Substitutions in an antibody Fv modelled against a PadR family regulator

A helical tyrosine, contacted by both antibody chains at once, marks the site on this target, a PadR family transcriptional regulator from Bacillota. All structures are computed, and the effect of each substitution is judged from a predicted complex rather than measured.

Target sequence: MSTSQMLKGILEGCLLAIISEGEIYGYEMSEKLAKYGFTMASEGSIYPLLIRMQKEGLITSVMKESPSGPKRKYYTLTEKGEEVT

Starting Fv: VH: QVQLQQSGPRLVRPSQTLSLTCAISGDSISSEWVAWSWIRQSPSRGLEWLGRTDVGRSRRNDYAVSVKSRITVNPDTSRNQFTLQLNSVTPEDTALYYCARIGRGDEDDGYPFFDYWGQGTLVTVSS VL: QSALTQPASVSGSPGQSITISCTGTSSDDDDDLIVNWYQQHPDKAPKVLLYETDKRPSGVSSRFSGSKSGNTASLTISGLQAEDQADYHCSSYDLIGQLVFGGGTKLTVL

Predicted starting complex, target first:
Amino acid sequence: MSTSQMLKGILEGCLLAIISEGEIYGYEMSEKLAKYGFTMASEGSIYPLLIRMQKEGLITSVMKESPSGPKRKYYTLTEKGEEVT
Amino acid sequence: QVQLQQSGPRLVRPSQTLSLTCAISGDSISSEWVAWSWIRQSPSRGLEWLGRTDVGRSRRNDYAVSVKSRITVNPDTSRNQFTLQLNSVTPEDTALYYCARIGRGDEDDGYPFFDYWGQGTLVTVSS
Amino acid sequence: QSALTQPASVSGSPGQSITISCTGTSSDDDDDLIVNWYQQHPDKAPKVLLYETDKRPSGVSSRFSGSKSGNTASLTISGLQAEDQADYHCSSYDLIGQLVFGGGTKLTVL
Repeated sequence: MSTSQMLKGILEGCLLAIISEGEIYGYEMSEKLAKYGFTMASEGSIYPLLIRMQKEGLITSVMKESPSGPKRKYYTLTEKGEEVT
Repeated sequence: QVQLQQSGPRLVRPSQTLSLTCAISGDSISSEWVAWSWIRQSPSRGLEWLGRTDVGRSRRNDYAVSVKSRITVNPDTSRNQFTLQLNSVTPEDTALYYCARIGRGDEDDGYPFFDYWGQGTLVTVSS
Repeated sequence: QSALTQPASVSGSPGQSITISCTGTSSDDDDDLIVNWYQQHPDKAPKVLLYETDKRPSGVSSRFSGSKSGNTASLTISGLQAEDQADYHCSSYDLIGQLVFGGGTKLTVL
């Protein structure tokens, strides 16, 4: 297992745990990762992981309005995602 | 219309600090939907991201590994501008320098990209 | 995405379609590649053409389209025009937040 794949797996695990605590969008996730010491994780870094986890059926998303800017994509766990966390 | 206007000296001597300013009009440096970045371009290395500052959201700066020990990006909210400082320059820092805004398209947290760029400043590092 | 590889040059005739590739490293063995595409005319700053692989900002012609297969993203320009002659750059983020550009592709319109 490469160092890149190990980091990817750790980040995915952290993201699933964060999403399990409640509905959340990408910026909030990156902020929580930063508070846990993953200050390198940015929206550009985590977005491909979210897309893959959704493709794998672990999370789902809905678009919602935001106060004065672009819409936000909120994530929640699926039944399969709850089974792995 | 968002516009980024660059300024700063075009010639810097080796070992000195390269300093450039990017003035923002049509947007606020404190906008929580965007971030602000410096990029450079040279024939030998092509386009090279240097760093970013995110005043309105995370309040963090991030820097490219290749320049991390020498770079600072400083926001100035009162003047609606941000600066690049690159210490201890060598002739290999000769490049065309750009500032740019990082936007996210139709999503608040979409995949970030550079949606507005400054005009570019060619900086020569030479004795 | 520690490196992005683009062909150094591509050419085509007016009215034709051309494709420019952007390939990530094989050490990333998922199909997670997401790229942004920029067009740069001589003596001008780059301008975004596509983001998130295939999304087109307002004001960008529908002649520009993007796709991805495996670890290779592609920019396709249909109905090639003289003003499309420019340099084209792809970019992507890595897992630690570094942004990487490809080496650039010079498009010549014959």

Numbering runs sequentially along each chain. Antibody residues carry the prefix VH or VL, and unprefixed residues belong to the target. The tyrosine, Y47, shares a helix with E43, G44, S45 and P48. CDR-H3 lies across this helix and extends to the loop and strand at P70 to K73. CDR-H2 meets Y27 and E31, while VL brings aspartates to K8, R52 and K55 and nonpolar residues to L7 and M40. Each candidate is made from, and compared with, the best design so far, called the parent.

Candidate 1. VH D106A removes an aspartate that grazes P70 and K71. VH D108E lengthens one that rests on P70 and R72, pairs with the K71 backbone and forms a salt bridge with R72. Predicted binding is essentially unchanged, and the parent stays. The glutamate keeps all of those contacts and the alanine remains peripheral, which may explain the tolerance.

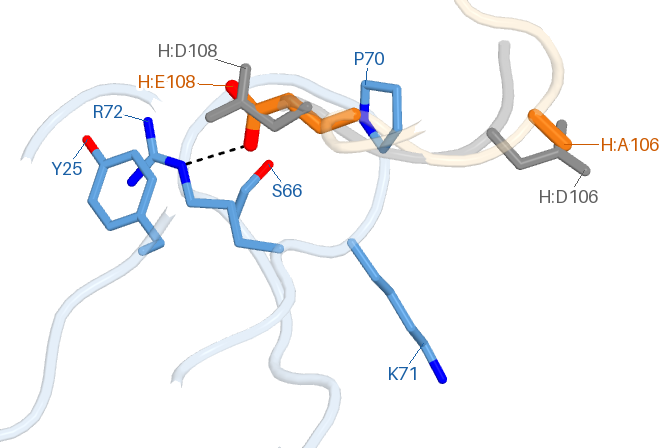
VH D108E and VH D106A, with old side chains in gray, new ones in orange, and target Y25, S66, P70, K71 and R72 in blue. Dashes in these pictures mark polar contacts in a single prediction; the description keeps to bonds found in a majority of the models.

Candidate 2. VH D108E, at the same position beside P70, K71 and R72, is combined with VL I34L, where isoleucine lies against Y47 and P48. The pair is predicted to boost binding and is carried forward. The glutamate holds K71 and R72, the leucine sits on P48, and VH D109 gains a hydrogen bond to the Y27 backbone. The neutral result of candidate 1 points toward the leucine, but neither substitution is tested alone.

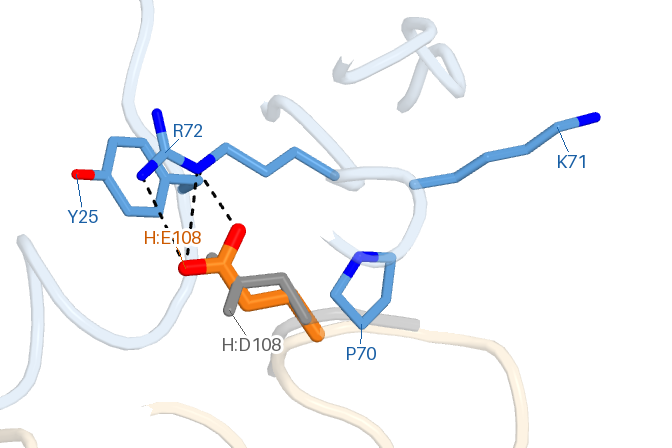
VH D108E beside Y25, P70, K71 and R72.

Candidate 3. VL I96F enlarges a residue that only brushes L7, M40 and S45 in this parent. The candidate is predicted to bind about as well and is not retained. The phenylalanine settles against L7 and M40, so fuller contact with this nonpolar patch appears to add little.

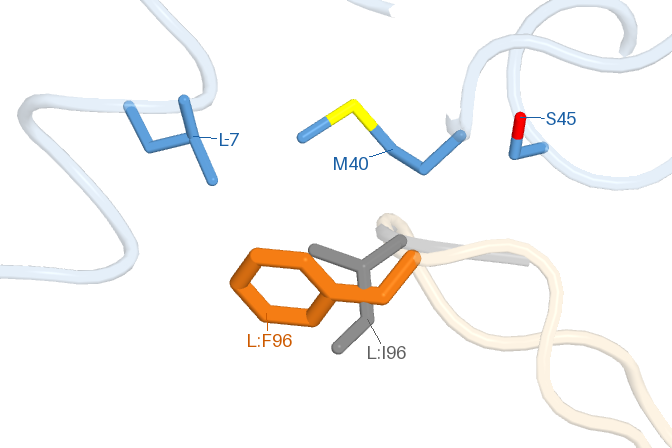
VL I96F with L7, M40 and S45.

Candidate 4. VH R59G removes a CDR-H2 side chain that has no consistent contact with the target. This design is predicted to bind better and becomes the parent. The glycine makes no lasting contact either, so contacts do not explain the gain. Added backbone freedom might help its neighbours fit against Y27 and E31.

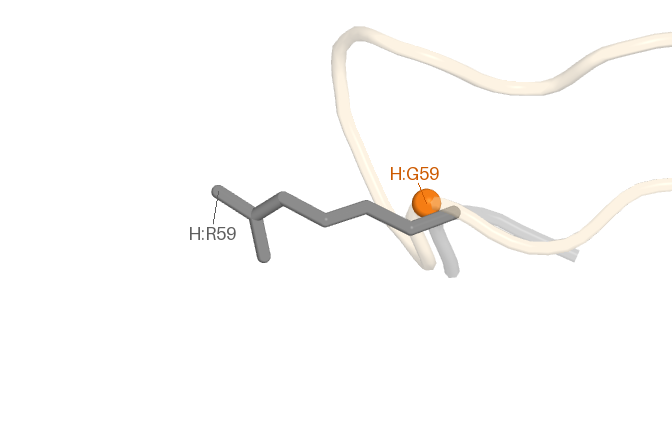
VH R59G, with no target residue near enough to be drawn.

Candidate 5. VH Y111A truncates a tyrosine covering G44, Y47 and P48, and VL Y93H replaces another resting on G44. Together they are predicted to diminish binding sharply. The histidine still meets G44, but the alanine reaches only Y47, which loses hydrogen bonds from VH E107 and VL E52. Glycine leaves a flat helix surface suited to an aromatic ring, so uncovering it is a plausible cause, though the histidine may share the blame.

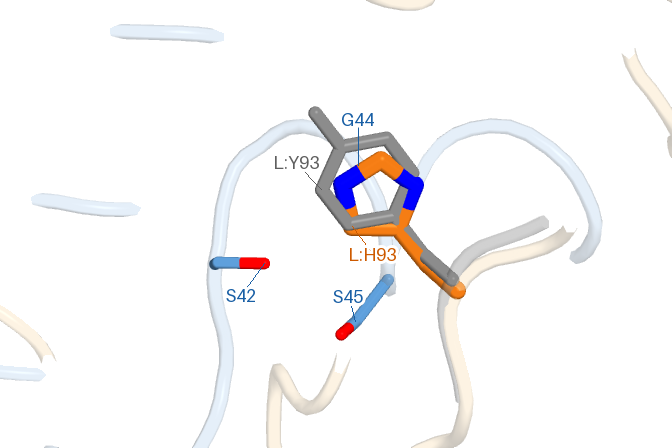
VL Y93H near S42, G44 and S45.

Candidate 6. VH D109M replaces an aspartate that lies against G26 and Y27 and hydrogen-bonds to their backbone, close to the like charge of E43. The substitution is predicted to diminish binding. Methionine contacts G26, E43 and I46 but makes neither hydrogen bond, and VH E108 loses its salt bridge with R72. A carboxylate suits the exposed amides at the start of a helix, a benefit that seems to outweigh any repulsion from E43.

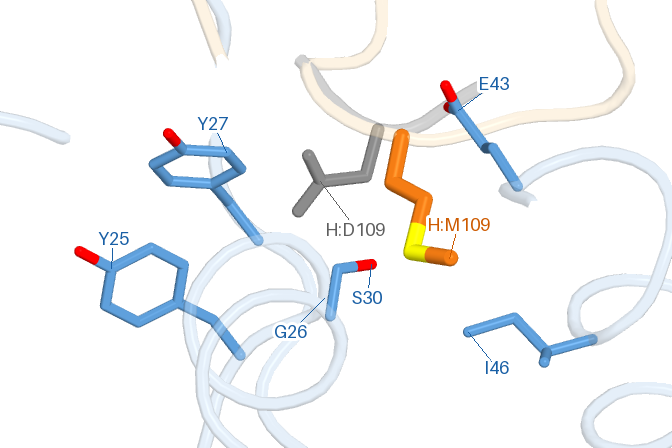
VH D109M among Y25, G26, Y27, S30, E43 and I46.

Candidate 7. VH D106E extends the aspartate skirting P70 and K71, while VH Y111P replaces the ring over G44, Y47 and P48. The result is predicted to bind worse. The glutamate pairs with K71 through its backbone, but proline touches only Y47, and VH D109 loses hold of G26. As in candidate 5, the missing ring is the likely cost, although it is again not isolated.

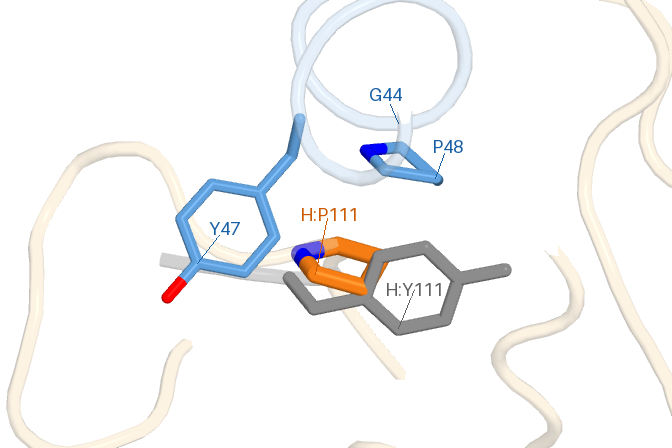
VH Y111P with G44, Y47 and P48.

Candidate 8. VL L33I alters a residue with no regular target partner, and VL I96L alters one now resting on M40. Predicted binding holds level, and neither is kept. VL I33 stays clear of the target, while VL L96 meets both L7 and M40. Position 96 thus seems to accept several large nonpolar side chains about equally.

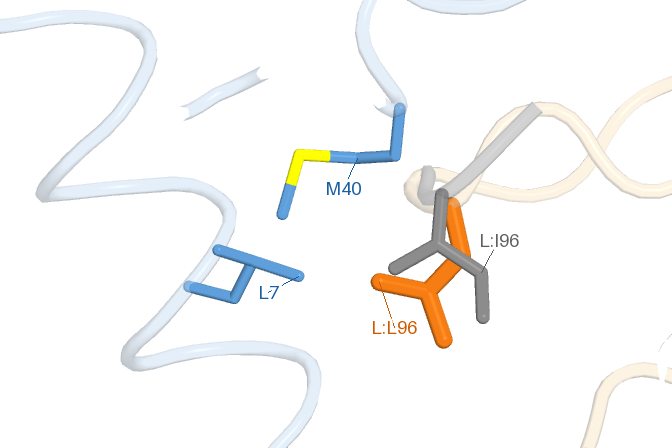
VL I96L beside L7 and M40.

Candidate 9. VH W33Q replaces a tryptophan lying on G69 and P70, and VH D109H replaces the aspartate bonded to the G26 and Y27 backbone. The combination is predicted to bind worse than the parent. Glutamine keeps P70 and hydrogen-bonds to the S68 backbone, whereas histidine merely leans on G26. Loss of the aspartate's bonds would fit candidate 6, though an effect of the glutamine cannot be excluded.

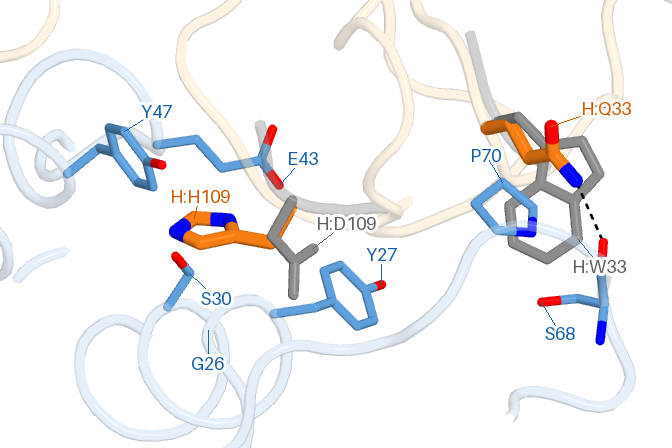
VH D109H and VH W33Q with G26, Y27, E43, Y47, S68 and P70.

Candidate 10. VH W33T puts a small polar residue in place of the tryptophan on G69 and P70, and VH F114L changes a residue without stable target contact. These substitutions are predicted to boost binding, and both enter the parent. Threonine fits against S68 and P70, VH E108 gains a hydrogen bond to S68, and the leucine stays off the target. A smaller side chain may let this target loop settle against CDR-H3, but the leucine could also contribute indirectly.

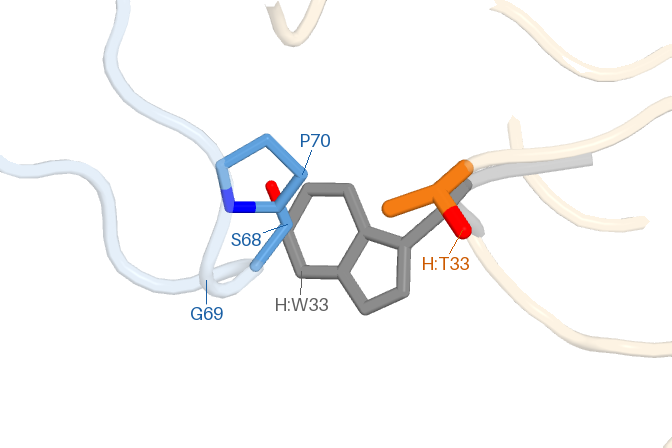
VH W33T next to S68, G69 and P70.

Candidate 11. VL D29L changes an aspartate with no persistent partner, and VL Y93M changes the tyrosine on G44. No appreciable shift in binding is predicted, so the parent stands. The leucine finds no partner, and methionine covers G44 and S45. An aromatic ring therefore seems dispensable at VL position 93.

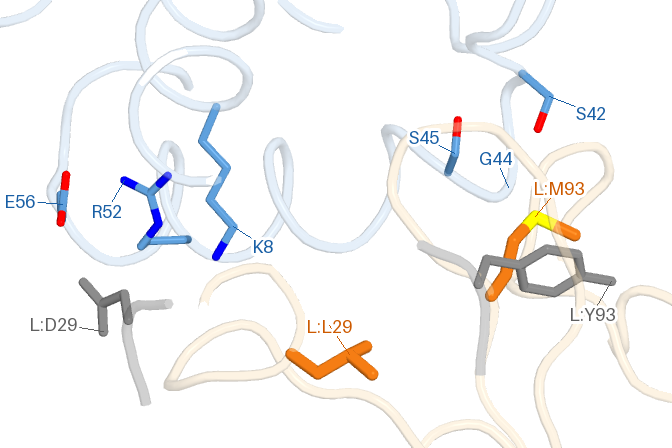
VL Y93M and VL D29L with K8, S42, G44, S45, R52 and E56.

Candidate 12. VH R104H replaces an arginine salt-bridged to E43. VH E108V replaces the glutamate that engages S68, the K71 backbone and R72. The candidate is predicted to bind worse. Histidine offers E43 a hydrogen bond, and valine touches only P70. Two salt bridges disappear together, and either loss could account for the decline.

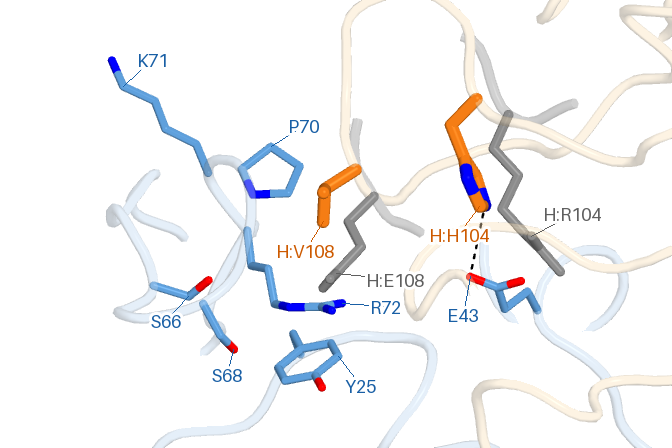
VH E108V and VH R104H with E43, S68, P70, K71 and R72.

Candidate 13. VH R60I removes the arginine paired with E31, and VL D94Q changes a residue whose backbone hydrogen-bonds to S45. This design is predicted to bind much worse. Isoleucine has no lasting target contact, glutamine only skims S45, and VH S58 and VH D109 each lose a contact with Y27. The E31 salt bridge may steady that side of the interface, although the lost S45 bond could matter too.

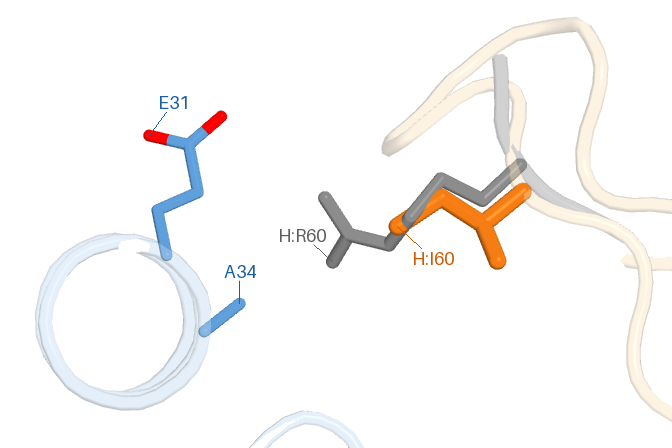
VH R60I near E31 and A34.

Candidate 14. VH R60Y replaces the same partner of E31, while VL D32Y replaces an aspartate salt-bridged to K8 and R52. The two tyrosines are predicted to diminish binding greatly. VH Y60 does not engage the target. VL Y32 spreads over K8, E12, P48, L49 and R52, with hydrogen bonds to E12 and R52. This broader contact apparently cannot make up for the charge pairs lost across the two positions.

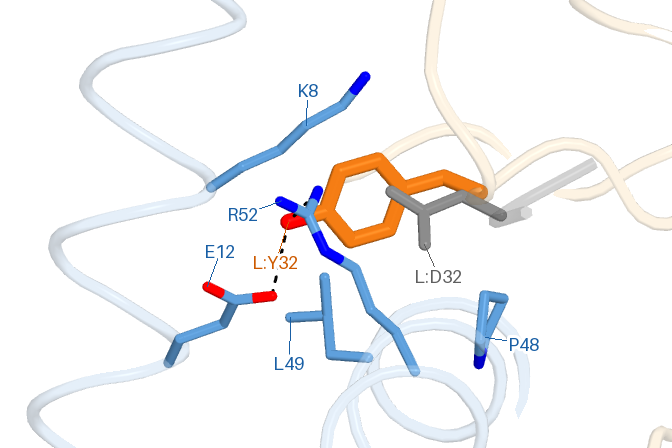
VL D32Y among K8, E12, P48, L49 and R52.

Candidate 15. VH T33W and VL L34I restore two starting residues, replacing the threonine on S68 and P70 and the leucine on Y47 and P48. The double reversion is predicted to bind far worse. Tryptophan returns to G69 and P70, and VH E108 loses its bond to S68. Isoleucine touches the same residues as leucine, while Y47 trades a hydrogen bond with VH E107 for one with VL E52. With candidates 2 and 10, this suggests that at least one of VH T33 and VL L34 matters, without showing which.

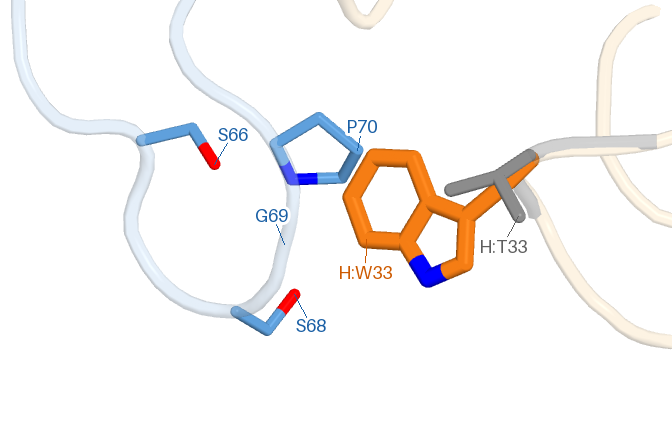
VH T33W beside S66, S68, G69 and P70.

Candidate 16. VH R57P replaces an arginine that lies against Y27 and hydrogen-bonds to it through its own backbone. VL S27T changes a serine in glancing contact with S2 and Q5. The pair is predicted to diminish binding severely. Proline scarcely reaches Y27 and E31, the threonine has no regular contact, and the salt bridge from VH R52 to E43 is lost. Proline restricts the backbone and lacks an amide hydrogen, so distortion of CDR-H2 is the likelier cause.

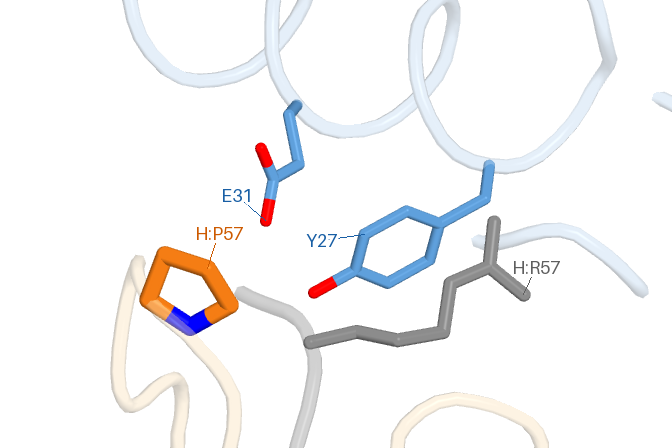
VH R57P near Y27 and E31, with the old binder superimposed on the new pose.

The best design overall is candidate 10, which carries VH W33T, VH R59G, VH D108E, VH F114L and VL I34L. It is predicted to bind far better than the starting Fv, and its interface is modelled with confidence.

Final Fv: VH: QVQLQQSGPRLVRPSQTLSLTCAISGDSISSETVAWSWIRQSPSRGLEWLGRTDVGRSGRNDYAVSVKSRITVNPDTSRNQFTLQLNSVTPEDTALYYCARIGRGDEEDGYPFLDYWGQGTLVTVSS VL: QSALTQPASVSGSPGQSITISCTGTSSDDDDDLLVNWYQQHPDKAPKVLLYETDKRPSGVSSRFSGSKSGNTASLTISGLQAEDQADYHCSSYDLIGQLVFGGGTKLTVL

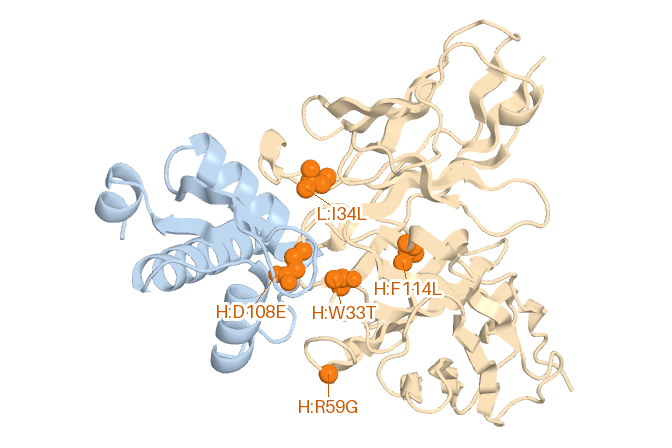
The whole final complex, with the target in pale blue, the binder in pale orange and side chains that differ from the start as orange spheres.

Against this target, the predictions favor a binder that covers the helix face at G44, Y47 and P48 and surrounds it with matched polar contacts. The preferred cover is a tyrosine at VH 111 with a leucine at VL 34. An aspartate at VH 109 suits the G26 and Y27 backbone, the one polar preference supported by a single substitution. Opposite charges line the rim: VH R60 faces E31, VH R104 faces E43, VH E108 faces R72, and VL D32 faces K8 and R52. A small threonine at VH 33 appears to suit the S68 to P70 loop, although this preference, like those for the cover and the charges, rests on paired substitutions. Glycine is favored over arginine at VH 59 despite making no consistent contact.

The predictions leave room for different large nonpolar residues at VL 93 and VL 96. They argue against removing the ring at VH 111, placing proline at VH 57, or restoring tryptophan at VH 33 together with isoleucine at VL 34. They also disfavor giving up the rim's salt bridges or the hydrogen bonds of VH D109, even for a side chain that touches more of the target.